# Fitting a Minibinder to a Fungal Protein

The starting design is a 68-residue minibinder with three helices. It lies across helices, strands and loops of its target, a putative glyoxalase bleomycin resistance protein dioxygenase from Sordariomycetes.

Target sequence: MATDASIEKVLSPAALAHVVLQTSQYEPMVAFHKAFLGAHATFENASLSFLTYDEEHHRVAILQVPSTKTKDPVSASMAHMAFSFNSLKDLLQAYLQREARGIAPIWTFNHGPTTSMYYQDPDGNKTETQVDNFETVD

Starting binder: MSEEELFEKILEEFNKAFNKIFEELKKQGKLTEEILEKFEKLVENFDKELKEKFKDKYRDFFRELRRR

The binder's first helix sets Phe18, Phe22 and Leu25 against a largely nonpolar target patch that includes Leu88, Leu92 and Tyr95. Its second helix runs from that patch to target Phe134, and its third meets the target loops around Pro113 and Val137. Throughout, positions up to 68 are the binder's and higher ones are the target's.

All structures and binding effects here are computed rather than measured, so they may be mistaken. Each candidate is compared with the parent sequence, the best design so far.

## 1. Positions 18 and 47

Problem: What happens with tryptophan in place of Phe18 and leucine in place of Asp47?

Solution: Predicted affinity increases, and both substitutions are kept. Trp18 retains the contacts with target Leu88, Asn110 and Thr115, and Leu47 stays against Phe134, although binder Asn15 loses its hydrogen bond to the Asn110 backbone. A broader ring may cover more surface, and leucine probably suits an aromatic neighbor better than a carboxylate does. Either could be responsible.

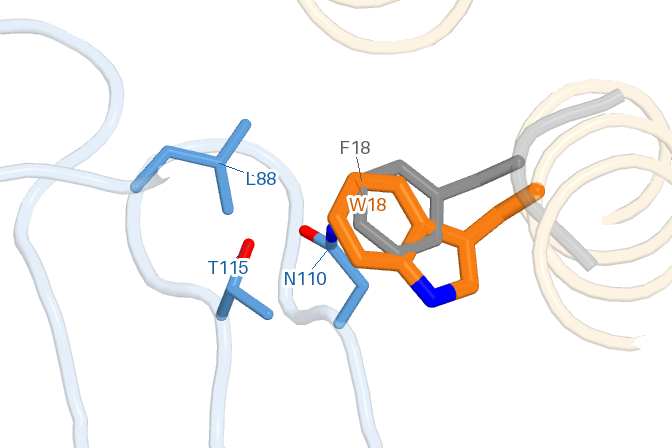
Tryptophan in place of Phe18 beside target Leu88, Asn110 and Thr115, with the old side chain gray, the new one orange and target residues blue. In every panel, a dashed line is a polar contact in that particular model; the text counts only contacts that most of the models share.

## 2. Positions 26 and 43

Problem: How does the binder fare with valine in place of Lys26 and isoleucine in place of Val43?

Solution: The pair is predicted to improve binding and joins the parent sequence. Position 26 still meets target Tyr95, and position 43 still meets Asn133 and Phe134, while binder Arg59 and Phe62 gain contact with Thr136. More hydrophobic side chains plausibly suit the two aromatic partners.

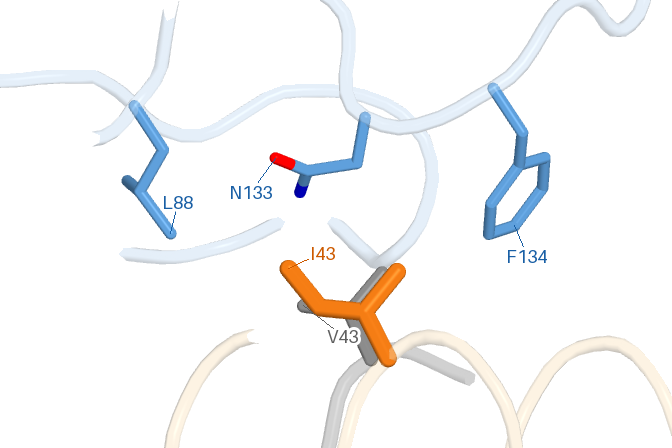
Isoleucine in place of Val43, with target Leu88, Asn133 and Phe134.

## 3. Positions 14, 59, 62 and 66

Problem: What follows from tyrosine in place of both Phe14 and Arg59, alanine in place of Phe62 and lysine in place of Arg66?

Solution: The calculation disfavors this candidate. Phe62 rests on target Gly112, Pro113, Phe134 and Thr136, whereas alanine holds none of them. Lys66 trades a hydrogen bond to Thr136 for a salt bridge with Asp132. The missing ring is a likely cost, though its effect is not isolated.

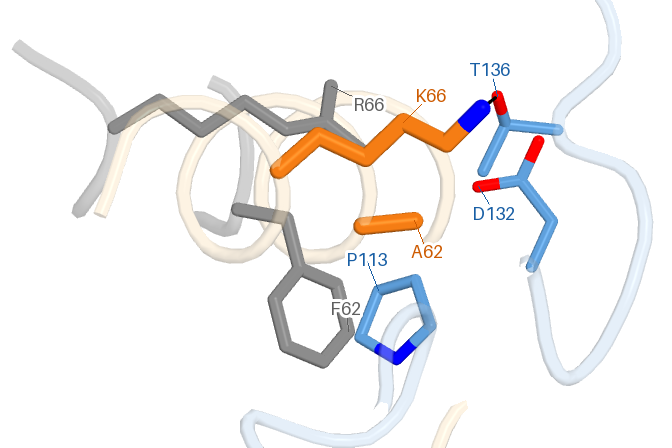
Alanine in place of Phe62 and lysine in place of Arg66 near target Pro113, Asp132 and Thr136, with the old binder overlaid on the new pose.

## 4. Positions 42 and 66

Problem: What about asparagine in place of Leu42 with lysine in place of Arg66?

Solution: Predicted affinity decreases. Neither residue at 42 steadily touches the target. Lys66 lies against Pro113 without arginine's hydrogen bond to Thr136, and binder Arg59 and Phe62 also leave Thr136. Arginine's longer reach may help seat the third helix.

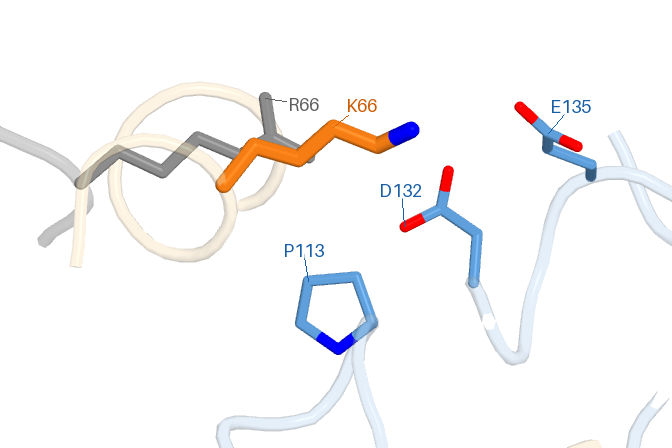
Lysine in place of Arg66 near target Pro113, Asp132 and Glu135, with the old binder overlaid on the new pose.

## 5. Positions 43 and 46

Problem: Which way does the prediction move with valine in place of Ile43 and tyrosine in place of Phe46?

Solution: These substitutions are expected to reduce affinity. Both positions lose target Phe134, keeping only Asn133 and Gly112 respectively, and the third helix lets go of Thr136. A shorter side chain and an added hydroxyl may together loosen the nonpolar cluster around Phe134.

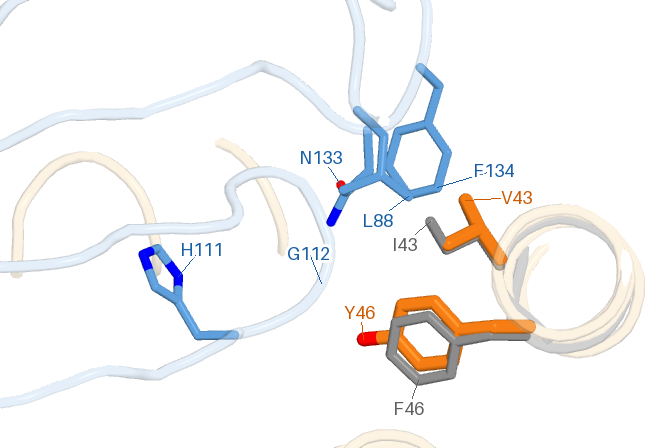
Valine in place of Ile43 and tyrosine in place of Phe46, with target Gly112, Asn133 and Phe134.

## 6. Positions 18 and 22

Problem: What is the effect of leucine in place of both Trp18 and Phe22?

Solution: The change is predicted to impair binding. Leu18 gives up tryptophan's contacts with target Leu88, Asn110 and Thr115, while Leu22 keeps Tyr95 and Met117 and adds Thr108. Binder Ile43 and Phe46 also lose Phe134. The pattern suggests that leucine is too small at 18.

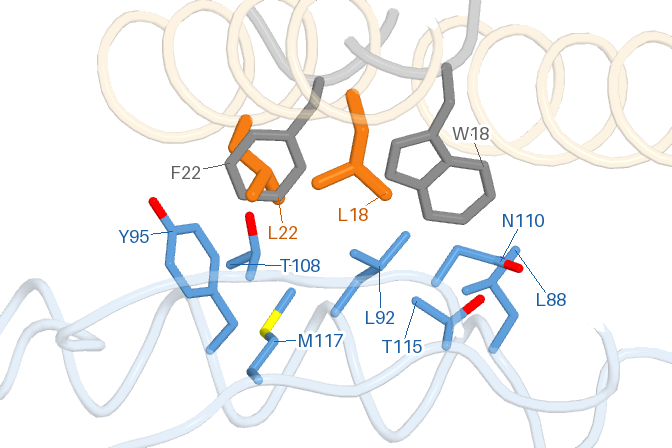
Leucine in place of Trp18 and Phe22, with target Leu88, Tyr95, Asn110, Thr115 and Met117.

## 7. Positions 11 and 17

Problem: What comes of phenylalanine in place of Leu11 and isoleucine in place of Ala17?

Solution: Predicted affinity is about the same, so the parent sequence stands. Phe11 settles against target His111, which leucine only grazes, and position 17 remains off the interface. Lost contacts, binder Phe14 with Gly112 and Ile43 with Phe134, may offset the gain.

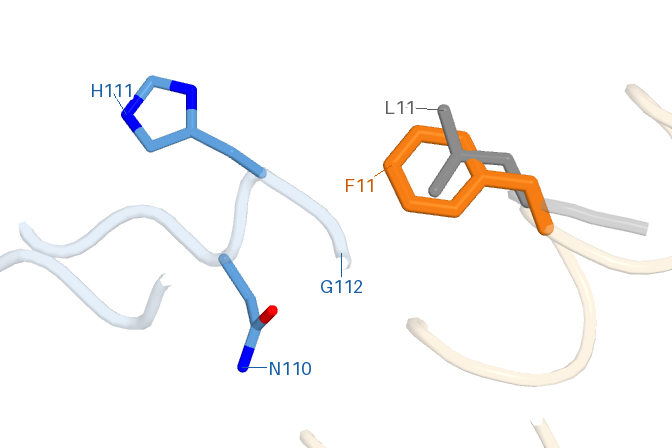
Phenylalanine in place of Leu11, with target Asn110, His111 and Gly112.

## 8. Positions 59 and 66

Problem: How does a candidate do with just tyrosine in place of Arg59 and lysine in place of Arg66?

Solution: It is disfavored by the calculation. Tyr59 meets target Val137 and Asp138, hydrogen bonding to the latter's backbone, and Lys66 forms a salt bridge with Asp132. Both positions lose Thr136, however, as does binder Phe62. The new polar pairings may not repay the cost of displacing water.

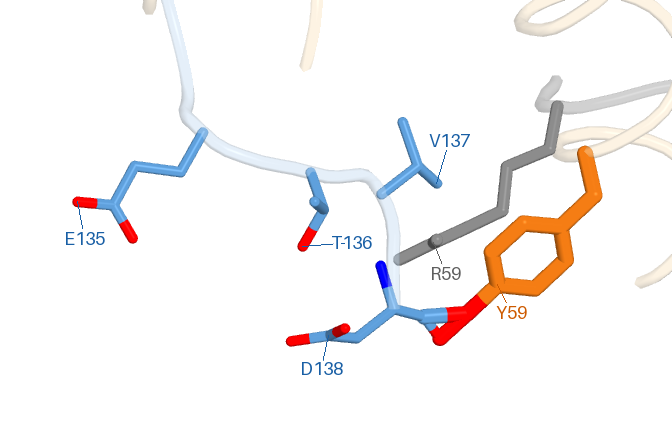
Tyrosine in place of Arg59, with target Thr136, Val137 and Asp138.

## 9. Positions 31 and 66

Problem: What should we expect from isoleucine in place of Leu31 and glutamine in place of Arg66?

Solution: Predicted affinity decreases sharply. In the parent sequence, Leu31 touches target Lys89 and Leu92, and Arg66 hydrogen bonds to Thr136. The candidate cannot be placed reliably on the target, so contacts cannot explain the drop.

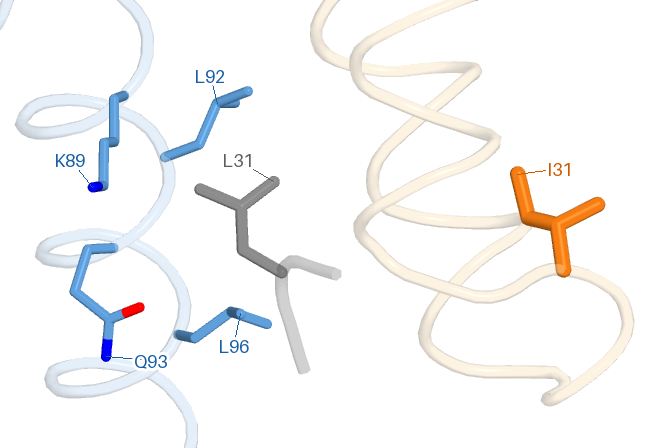
Isoleucine in place of Leu31 near target Lys89 and Leu92, with the candidate overlaid on the earlier pose.

## 10. Positions 14 and 31

Problem: Where do tyrosine in place of Phe14 and valine in place of Leu31 lead?

Solution: The calculation has no clear preference, and neither is kept. Tyr14 adds a hydrogen bond to target Asn110, and Val31 adds Gln93 to its neighbors Lys89 and Leu92. Meanwhile binder Trp18 loses Leu88 and Leu25 loses Tyr95, perhaps evening the balance.

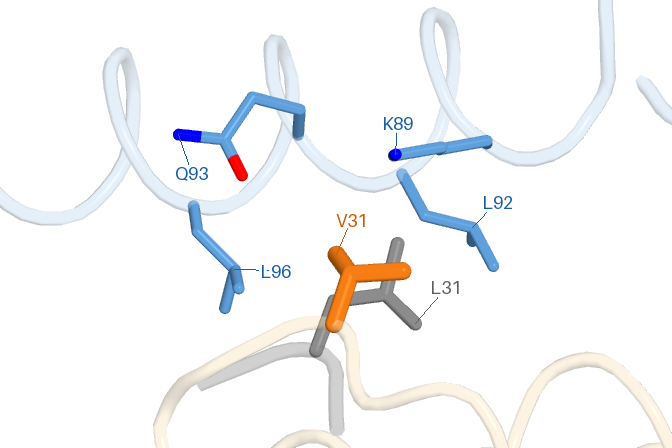
Valine in place of Leu31, with target Lys89, Leu92 and Gln93.

## 11. Positions 18, 30, 46 and 59

Problem: What results from histidine in place of Trp18, isoleucine in place of Lys30, leucine in place of Phe46 and tyrosine in place of Arg59?

Solution: The set is expected to reduce affinity greatly. No dependable pose emerges, so the new contacts are unknown. Shrinking the aromatic residues that cover target Asn110 and Phe134 is one possible cause.

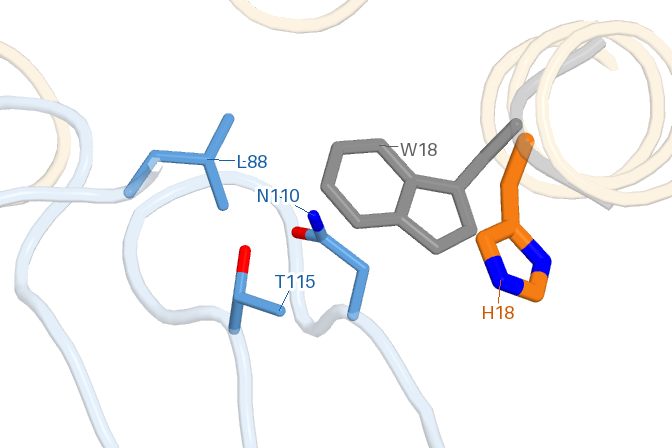
Histidine in place of Trp18 near target Leu88, Asn110 and Thr115, with the candidate overlaid on the earlier pose.

## 12. Positions 22, 31, 59 and 62

Problem: And with alanine in place of Phe22, tyrosine in place of Leu31, leucine in place of Arg59 and glutamine in place of Phe62?

Solution: This candidate is strongly disfavored by the calculation, and its placement is uncertain. It removes one ring from target Tyr95 and Met117 and another from Pro113 and Phe134, which may undermine both ends of the interface.

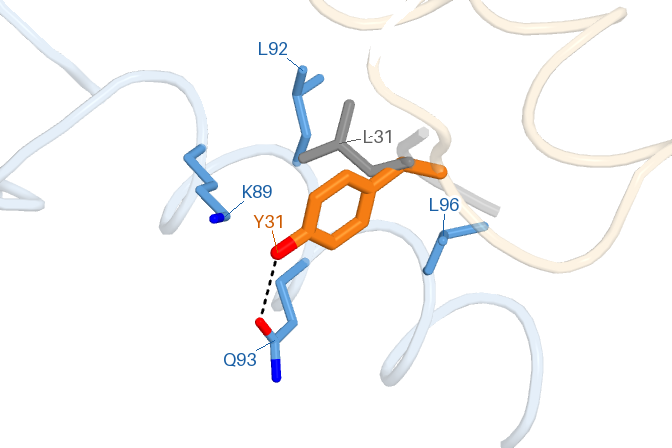
Tyrosine in place of Leu31, with target Lys89, Leu92, Gln93 and Leu96.

## 13. Positions 22 and 50

Problem: What do leucine in place of Phe22 and lysine in place of Leu50 do?

Solution: They are predicted to impair binding severely. The binder adopts a different pose, in which position 22 loses target Tyr95 and Met117 and position 50 loses its light touch on Phe134. Since Leu22 keeps its contacts in candidate 6, a charge near Phe134 may contribute to the rearrangement.

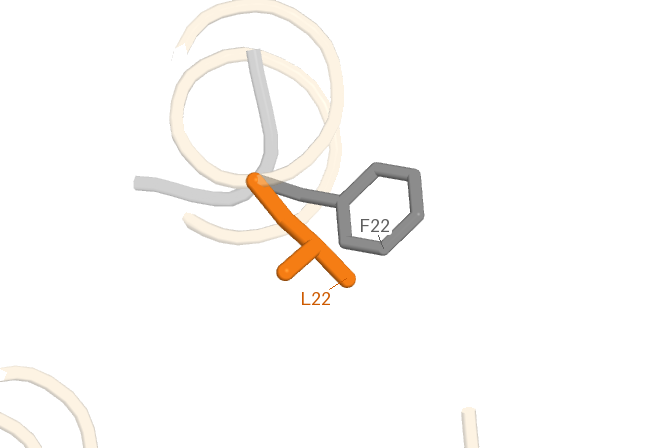
Leucine in place of Phe22, with the old binder overlaid on the new pose and no target residue near enough to draw.

## 14. Positions 15, 22, 25 and 46

Problem: How about histidine in place of Asn15, tyrosine in place of Phe22, methionine in place of Leu25 and isoleucine in place of Phe46?

Solution: Predicted affinity falls steeply. The pose shifts, taking position 46 from target Gly112 and Phe134 to Asn110 and Thr115, with a backbone hydrogen bond to Asn110. His15 and Tyr22 make no lasting contact, and Met25 only brushes Leu96. Leaving the Tyr95 patch probably costs more than the new bond supplies.

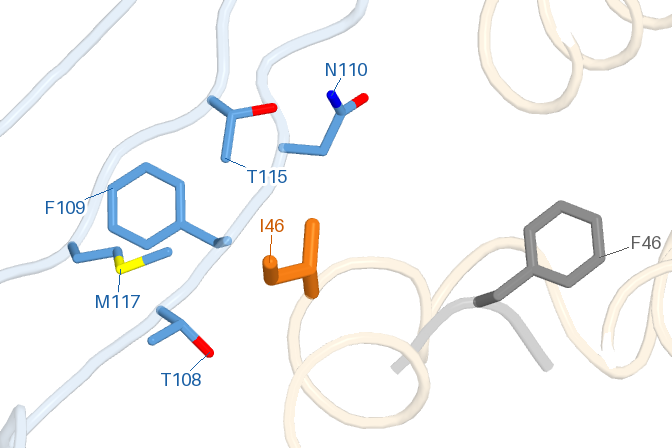
Isoleucine in place of Phe46 near target Asn110 and Thr115, with the old binder overlaid on the new pose.

## 15. Positions 39 and 59

Problem: What happens with glutamate in place of Phe39 and glutamine in place of Arg59?

Solution: A large reduction in affinity is expected. Phe39 covers target Leu88 and Leu92, but glutamate scarcely reaches Leu88, and Gln59 loses Thr136. A carboxylate seems a poor partner for these leucines, though both substitutions may matter.

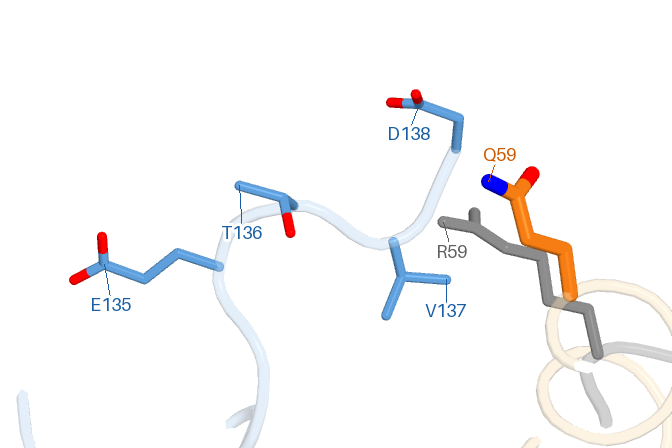
Glutamine in place of Arg59, with target Thr136, Val137 and Asp138.

## 16. Positions 4, 11, 25 and 44

Problem: What follows from isoleucine in place of Glu4, phenylalanine in place of both Leu11 and Leu25, and lysine in place of Glu44?

Solution: The combination is expected to enhance affinity and becomes the parent sequence. Phe11 firms up the contact with target His111, and Phe25 keeps Leu92, Tyr95 and Leu96, while positions 4 and 44 stay off the interface. Binder Leu36 gains Leu88 as Trp18 loses it. Because candidate 7 carries Phe11 with little net effect, the larger nonpolar face at 25 is a plausible contributor, but the altered charge could also count.

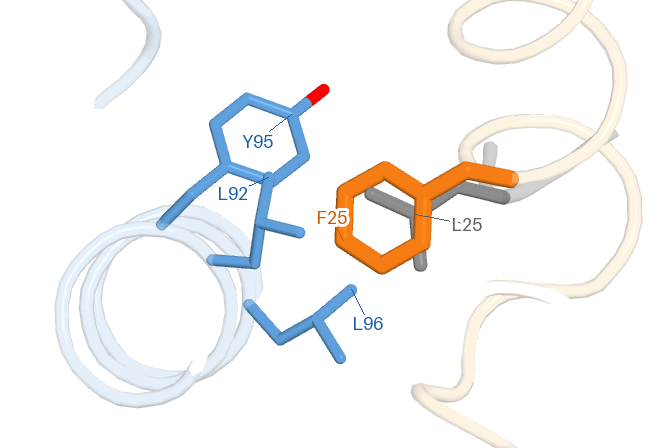
Phenylalanine in place of Leu25, with target Leu92, Tyr95 and Leu96.

## 17. Positions 30 and 42

Problem: How does the binder respond to glutamate in place of Lys30 and asparagine in place of Leu42?

Solution: Predicted affinity is essentially unchanged, and the parent sequence stays. Either residue at 30 merely skims target Leu96, and position 42 still has no steady partner. This tolerance points toward Lys66 as the likelier cost in candidate 4.

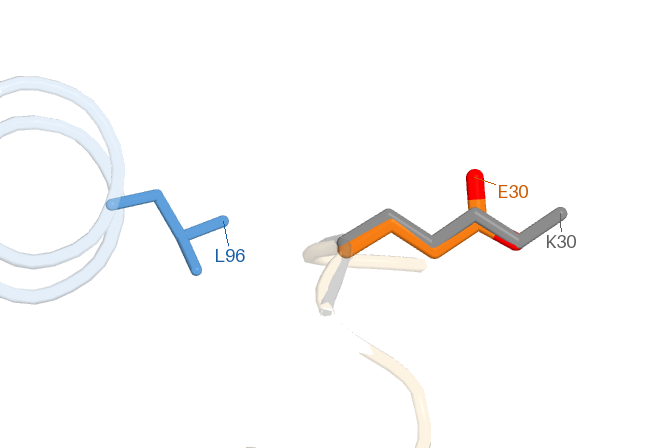
Glutamate in place of Lys30, with target Leu96.

## What the target wants

Candidate 16, which also carries the substitutions of candidates 1 and 2, is the best overall. Its interface is modelled with confidence, and it is predicted to bind far better than the starting design.

Final binder: MSEIELFEKIFEEFNKAWNKIFEEFVKQGKLTEEILEKFEKLIKNFLKELKEKFKDKYRDFFRELRRR

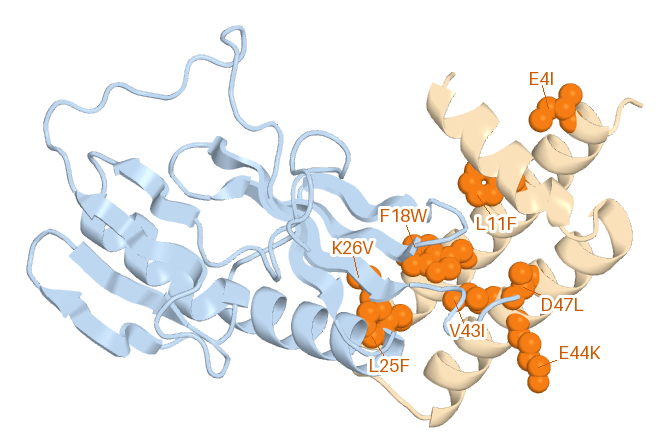
The final complex, with the target pale blue, the binder pale orange and side chains that differ from the start as orange spheres.

The predictions favor a broad nonpolar face rich in aromatic rings. Binder Phe22, Phe25 and Phe39, supported by aliphatic Val26, Leu31 and Leu36, cover the target helix from Leu88 to Leu96. Rings at 11, 14 and 18 meet target His111, Asn110 and Thr115. Binder Phe46, Leu47 and Phe62 surround target Phe134, with Ile43 beside Asn133.

The calculation tolerates the changes tried together at 14 and 31, and at 30 and 42. It disfavors candidates that shrink the rings at 18, 22, 46 or 62, or put charge at 39 or 50. Every candidate replacing Arg59 or Arg66 is also disfavored, although neither is among the final design's steady contacts. These lessons are inferred from grouped substitutions, but overall the predictions favor preserving nonpolar coverage over trading it for a new hydrogen bond or salt bridge.